The target is the TrkA C-terminal domain-containing protein from Alkalibacterium.

Target sequence: MLQKKIHQIPKVFEGEVIEFEVSVEPDSDLDGMMARYLRLPYGSKLVKVRRHNNEFIPHQDTVFWSGDELFFTADSGFVSEVKKQLDKLN

Starting nanobody (both chains are numbered sequentially): EVQLVESGGGQVETGGSLRLSCQASGSSISLWRVAWFRQRPGKEREFVATISPDGSSTTYGSSVKGRFTISRDNAKSTVYLQMNSLKPEDTAVYYCYADYGPYPSWGQGTQVTVSS

A model of the two together, with the target as the first chain:
Amino acid sequence: MLQKKIHQIPKVFEGEVIEFEVSVEPDSDLDGMMARYLRLPYGSKLVKVRRHNNEFIPHQDTVFWSGDELFFTADSGFVSEVKKQLDKLN
Amino acid sequence: EVQLVESGGGQVETGGSLRLSCQASGSSISLWRVAWFRQRPGKEREFVATISPDGSSTTYGSSVKGRFTISRDNAKSTVYLQMNSLKPEDTAVYYCYADYGPYPSWGQGTQVTVSS
């Protein structure tokens, strides 16, 4: 389900940035997804992955697996939309 | 560095079976998670199956569950995909993928064609 489109806000005019994490659930749509196929609203980023006690910056060819912790940042105005999109995949 | 080479692809009739192999070289893959992905004509590459490093956990994409079986032989650094009850929709290039923390590796792919 698509949320209402948010008018684009240039990066240089950003409010507070919120950090949060999502654990990849077994057999979810995130489980086995390549990072290049994860579409996030403007103002959000996936900044790192924690896997097997290691943290790394994902590349577009990185595959997510159940048990991975995905760390995101989002501008405060977009956090609800980003979390909704992630909830549908997880 | 791990290099992956797929084999076992080919043409088969609907209802038939094929067994794909993924052989690793350069380093042992015994600590690596291995997976099969496929790219059907006109589609994005999609998950097929994965197996944990020790072989104790397997997961399958919904379209292949019950028909495909992933397995591994760590002594030979080889992972297999047994594909049974093949359908035309299974026609795709099949790719082997392996990772160990931040270190992914992809094979070059092997073609599977399922005819009516």

All structures and binding effects described here are computed, and none is measured.

## Mutant 1: position 103

The replacement Y103→D, in the binder's CDR3, is computed to be unfavorable relative to the starting design. Y103 has no persistent contact with the target, yet with a short, acidic side chain here the complex cannot be modelled reliably. The contacts do not explain the loss, and the starting design remains the current lead.

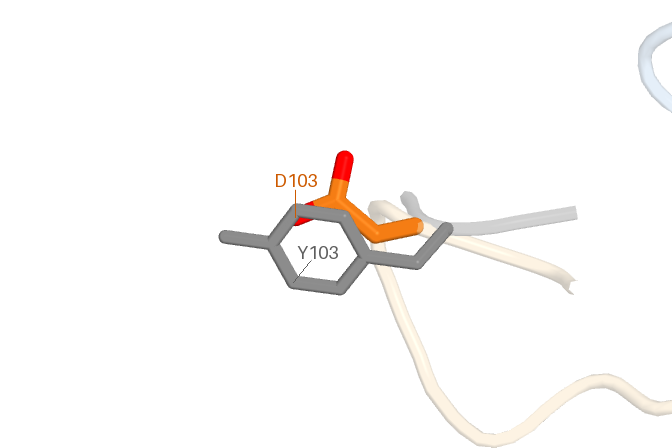
Y103→D is shown with the old side chain gray and the new one orange, while target residues, blue in the close-ups, are here too distant to be drawn. Here and below, any dashes link polar atoms that lie close in one sampled model; the text follows the consensus of the predictions, so the two can differ.

## Mutant 2: positions 33 and 99

Together, R33→Y in CDR1 and D99→N in CDR3 are predicted to be damaging. In the current lead, R33 rests against target W65, while D99 hydrogen-bonds to the same tryptophan and forms a salt bridge with target R51. The mutant has no dependable binding orientation. Asparagine lacks the charge for that bridge, a plausible cause, but the tyrosine may also contribute. Neither replacement is kept.

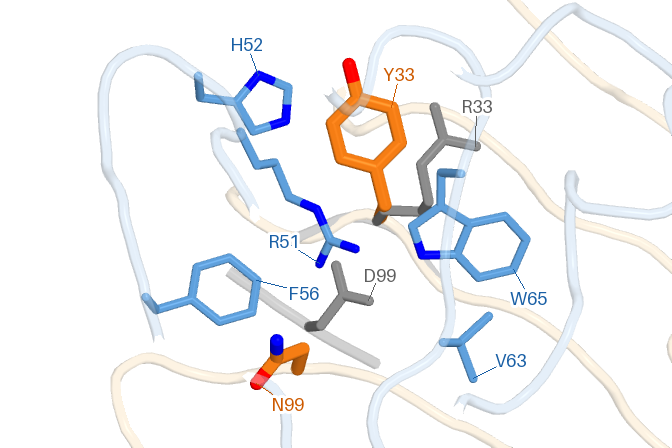
R33→Y and D99→N are laid onto the earlier design's pose, beside target R51, F56, V63 and W65.

## Mutant 3: positions 35 and 102

Combining A35→P in CDR1 with P102→F in CDR3 is computed to be unfavorable, and the current lead stands. Before the change, A35 touches target W65 and P102 lies against target F56; afterwards, the binder's placement is uncertain. Proline could disturb the backbone at 35, or phenylalanine could be too bulky at 102, and this mutant cannot distinguish the two.

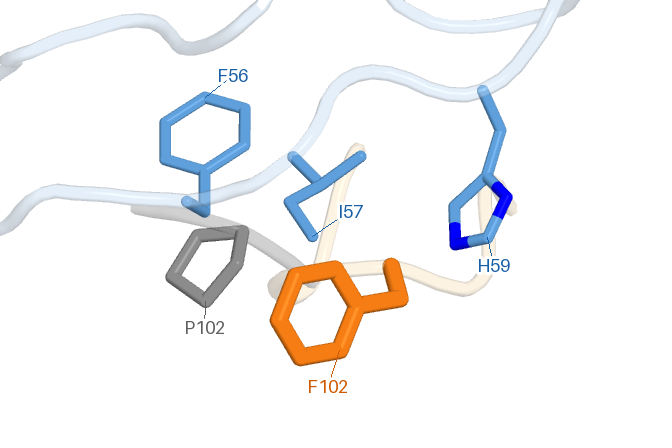
P102→F is laid onto the earlier design's pose, near target F56, I57 and H59.

## Mutant 4: positions 52 and 97

The pair S52→T in CDR2 and Y97→L in CDR3 is predicted to be advantageous and gives a new lead. Neither serine nor threonine at 52 engages the target consistently. Y97 lies against target V63 and W65 and hydrogen-bonds to the V63 backbone, whereas leucine cannot make that bond and only grazes W65.

Elsewhere, binder T59 meets target D27, binder Y103 meets target H59, and the backbone of binder P102 hydrogen-bonds to target T62, while binder R45 leaves target M34. The added contacts may outweigh the losses, but neither replacement can be credited alone.

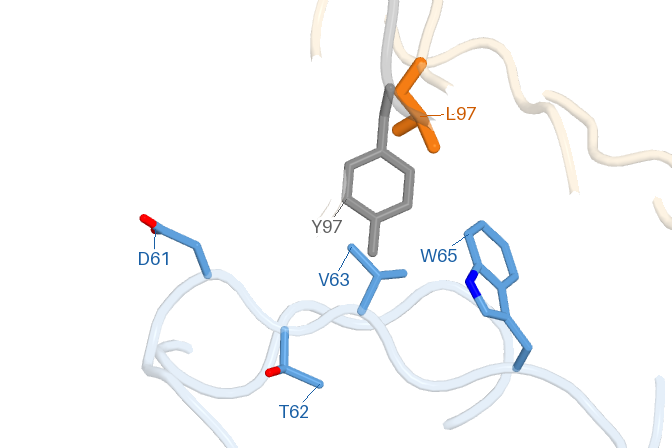
Y97→L is shown with target D61, T62, V63 and W65.

## Mutant 5: position 33

On its own, R33→G is predicted to be severely damaging and is not retained. Glycine removes the CDR1 side chain that covers part of target W65, and no reliable complex emerges. The arginine's long hydrocarbon stem probably supplies useful nonpolar contact, although glycine may also loosen the loop.

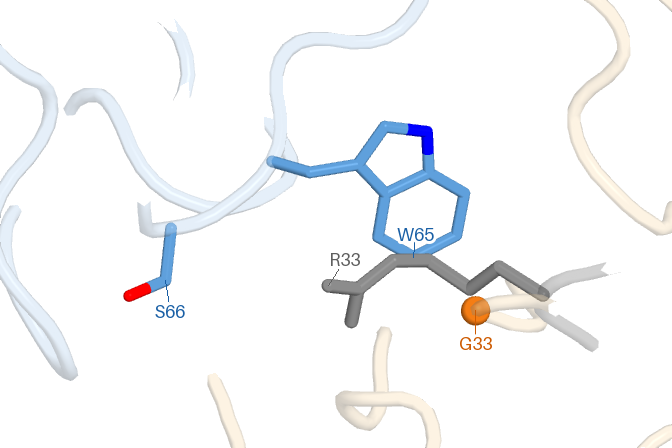
R33→G is shown beside target W65 and S66.

## Mutant 6: positions 33 and 35

The CDR1 replacements R33→H and A35→V are computed to be strongly unfavorable in combination, leaving the current lead unchanged. Both original residues contact target W65, and the mutant settles into no clear arrangement with the target. A rigid imidazole and a branched valine reshape the surface that receives the tryptophan, so either could spoil the fit.

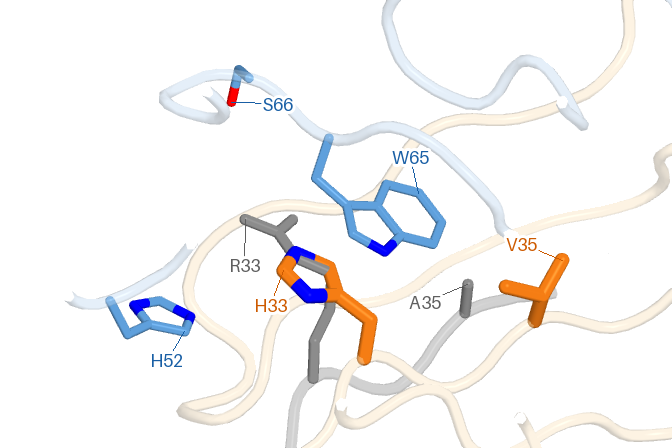
R33→H and A35→V appear with target H52, W65 and S66.

## Mutant 7: position 33

R33→I is predicted to be tolerated, with essentially no change from the current lead. Isoleucine takes over the contact with target W65, although binder F37 in the framework loses touch with target V63. This suggests that aliphatic surface matters more at 33 than positive charge, which also fits the result with glycine. The lead keeps arginine.

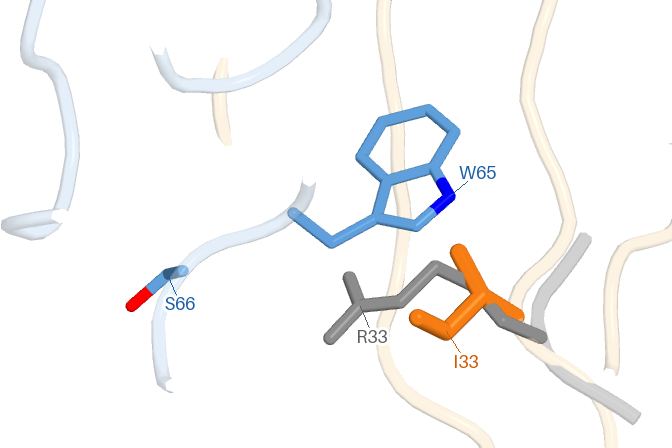
R33→I is drawn next to target W65 and S66.

## Mutant 8: position 32

The CDR1 replacement W32→Y is computed to be favorable and is carried forward. Neither aromatic residue makes a lasting contact with the target, so the contacts offer no explanation. An indirect effect on the loop that presents binder R33 and A35 is possible.

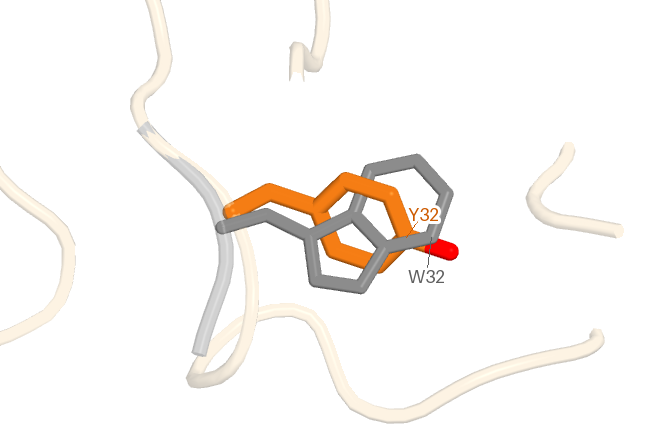
W32→Y is shown alone, with no target residue near enough to draw.

## Mutant 9: positions 35 and 103

Introducing A35→I with Y103→R is predicted to be highly damaging, and both are discarded. In the current lead, A35 adjoins target W65, and Y103 rests against target H59 and D61. Arginine might in principle pair with that aspartate, but the mutant cannot be placed on the target with any certainty. Crowding at 35 and loss of the ring at 103 are both possible causes.

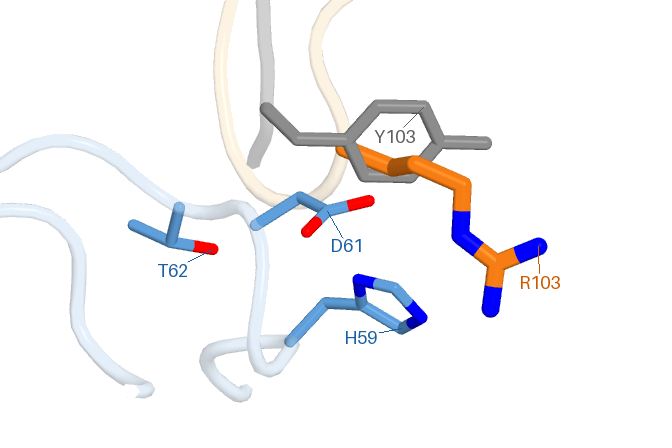
Y103→R is shown with target H59, D61 and T62.

## Mutant 10: positions 102 and 103

The neighboring CDR3 replacements P102→N and Y103→F are computed to be unfavorable, so the current lead stays. Asparagine preserves proline's contact with target F56 and its backbone hydrogen bond to target T62, and adds hydrogen bonds to T62 and the target I57 backbone. Phenylalanine, lacking the tyrosine hydroxyl, keeps target H59 but loses D61.

The backbone of binder G101 gains a hydrogen bond to target R51, while binder K65 loses a salt bridge to target D27 and binder P104 parts from target V63. The new hydrogen bonds apparently fail to repay these losses, perhaps because polar groups must shed water to form them.

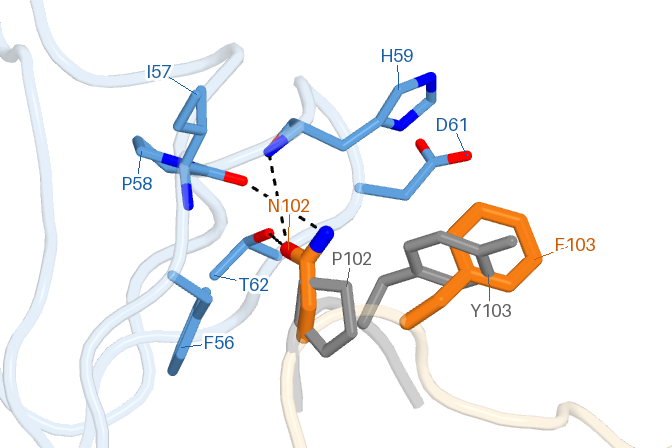
P102→N and Y103→F are shown among target F56, I57, H59, D61 and T62.

## Mutant 11: position 35

A35→I alone is computed to be strongly unfavorable and is dropped. Alanine's methyl group sits against target W65, and with isoleucine the model finds no dependable binding mode. The likely reason is that the tryptophan needs the room a small residue leaves. This replacement could by itself account for mutant 9, and the reading is consistent with the mutants carrying valine or proline here.

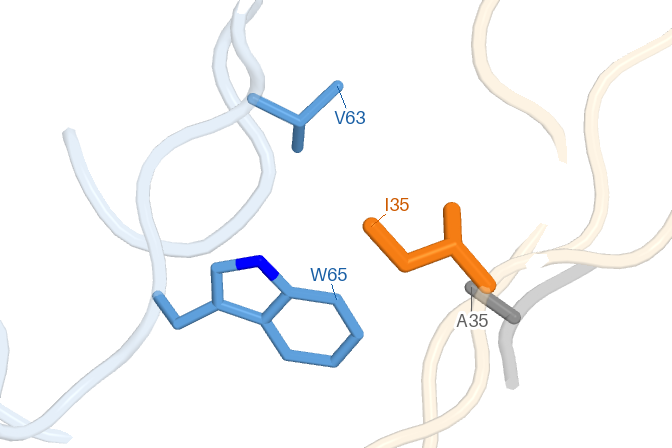
A35→I is drawn with target V63 and W65.

## Mutant 12: position 102

For P102→V, the computed effect is unfavorable, and proline stays. Valine retains both the contact with target F56 and the backbone hydrogen bond to target T62. The binder G101 backbone gains a hydrogen bond to target R51, but framework W106 of the binder separates from target M34. That lost hydrophobic contact may matter, though the local contacts do not explain the result.

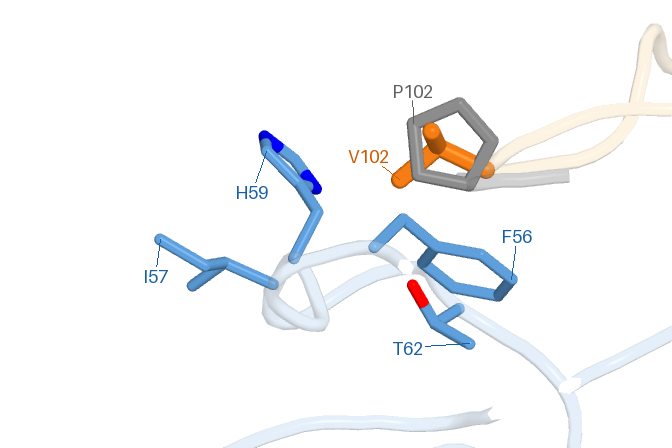
P102→V appears beside target F56, I57, H59 and T62.

## Mutant 13: positions 100 and 104

Y100→R and P104→I, both in CDR3, are jointly predicted to be advantageous, and this mutant becomes the current lead. Y100 only brushes target R51, and the arginine has no regular target partner. At 104, contact moves from target V63 with proline to target T62 with isoleucine.

Binder T59 and Y103 lose their contacts with target D27 and H59, respectively, and the P102 backbone no longer bonds to target T62. The contacts therefore give no clear reason for the gain, which cannot be assigned to either replacement.

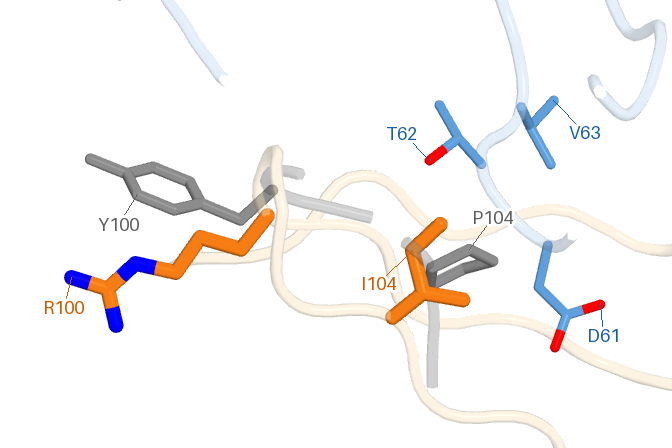
P104→I and Y100→R are shown with target D61, T62 and V63.

## Mutant 14: position 104

With I104→L, the predicted result is about the same, so leucine is tolerated but not adopted. The side chain's contact shifts from target T62 to the adjacent D61. The two isomers offer similar nonpolar bulk, and this stretch of target loop seems to accept either shape.

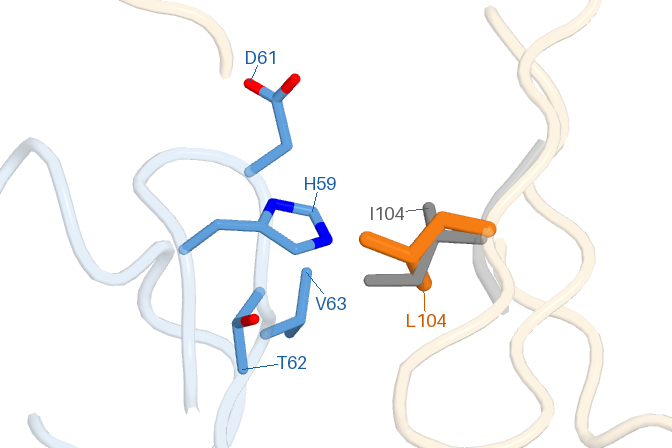
I104→L is drawn near target H59, D61, T62 and V63.

## Mutant 15: positions 50 and 104

T50→Y in CDR2, combined with I104→V in CDR3, is predicted to be severely damaging. In the current lead, which is retained, T50 contacts target W65 and I104 contacts target T62. The mutant yields no trustworthy complex. A large ring at 50 could crowd the tryptophan, but an effect of the shorter side chain at 104 cannot be excluded.

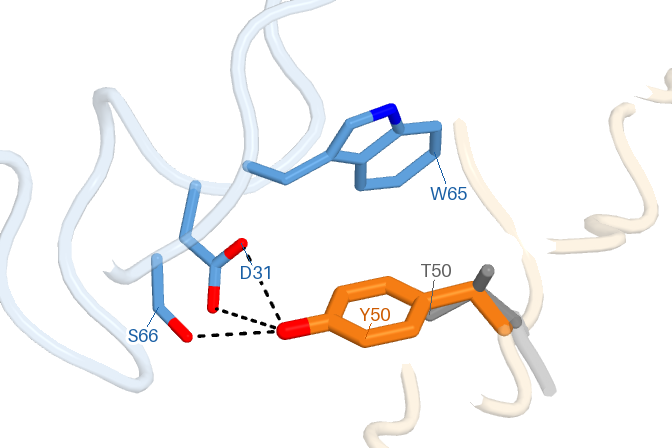
T50→Y is shown with target D31, W65 and S66.

## Mutant 16: position 99

The single replacement D99→V is computed to be highly unfavorable and is rejected. The CDR3 aspartate forms a salt bridge with target R51 and a hydrogen bond with target W65. Valine's side chain can do neither, and the binding orientation becomes uncertain. Together with the asparagine in mutant 2, this suggests that the site needs a carboxylate.

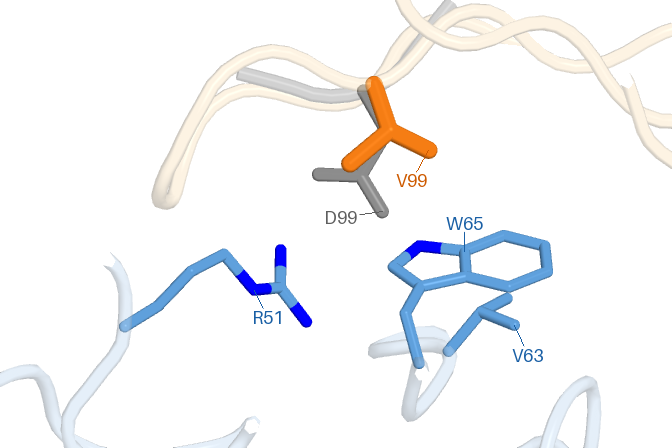
D99→V appears with target R51, V63 and W65.

## Mutant 17: position 97

Restoring tyrosine through L97→Y is predicted to be advantageous and produces a new lead. Leucine makes only glancing contact with target V63 and W65, whereas tyrosine lies against both and hydrogen-bonds to the V63 backbone. Binder R45 also gains side-chain contact and a backbone hydrogen bond with target Y37, and binder I104 reaches target D61.

A broad ring with a polar tip appears to suit this site. Mutant 4 may thus have gained despite its leucine, although the surrounding sequence has since changed.

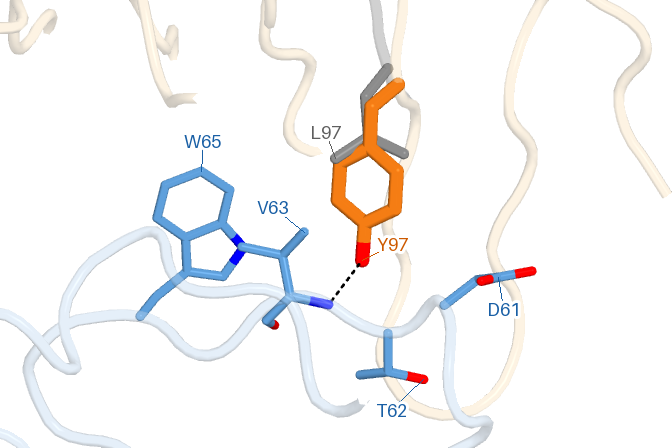
L97→Y is shown against target D61, T62, V63 and W65.

## Mutant 18: position 102

P102→E is predicted to be tolerated, with no appreciable change, and the lead keeps proline. Proline lies against target F56, which the charged glutamate only skims. Close contact with that ring therefore seems dispensable in this lead. The contacts do not explain why valine fared worse in an earlier one.

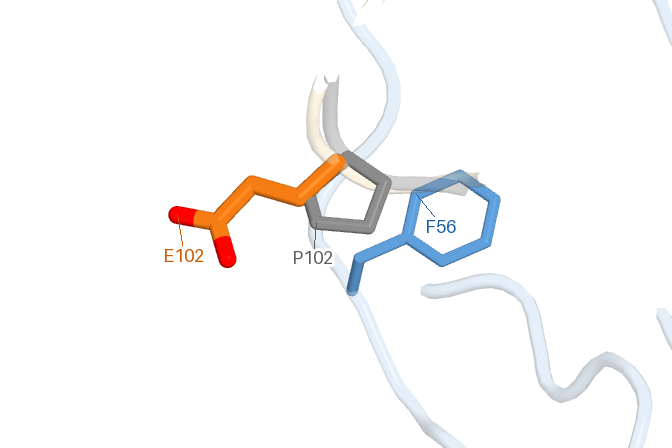
P102→E is drawn beside target F56.

## The resulting design

Mutant 17 is the best design overall. It is computed to be far more favorable than the start, with a confidently modelled interface. It carries W32→Y, S52→T, Y100→R and P104→I, with the original tyrosine back at 97.

Final sequence: EVQLVESGGGQVETGGSLRLSCQASGSSISLYRVAWFRQRPGKEREFVATITPDGSSTTYGSSVKGRFTISRDNAKSTVYLQMNSLKPEDTAVYYCYADRGPYISWGQGTQVTVSS

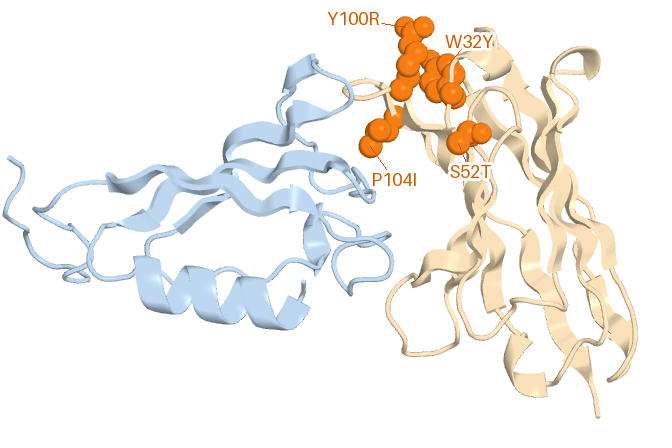
The whole final complex is shown with the target pale blue, the binder pale orange and the side chains that differ from the start as orange spheres.

## What the predictions favor

The modelled interface centers on target W65, surrounded by binder R33, A35, F37, F47, T50, Y97 and D99. The predictions favor aliphatic surface at 33 (arginine or isoleucine), a small alanine at 35, tyrosine at 97 to bond with the target V63 backbone, and aspartate at 99 to pair with target R51.

Binder framework residues extend the interface, though none of these is varied: F37 and F47 cover target G32, E44 and R45 meet target Y37, and W106 contacts target M34 and V63. In CDR3, isoleucine or leucine suits position 104 beside target D61 and T62, and proline or glutamate serves at 102 near target F56. Tyrosine at binder position 32 is preferred to tryptophan despite making no lasting contact.

The computed results argue against glycine at 33, added bulk at 35, loss of the carboxylate at 99, valine at 102 and aspartate at 103. A large ring at 50 is also suspect, though it is never tested alone. Extra hydrogen bonds do not guarantee a predicted gain, and the safest course is to preserve the fit around target W65 and the charge pairing with target R51.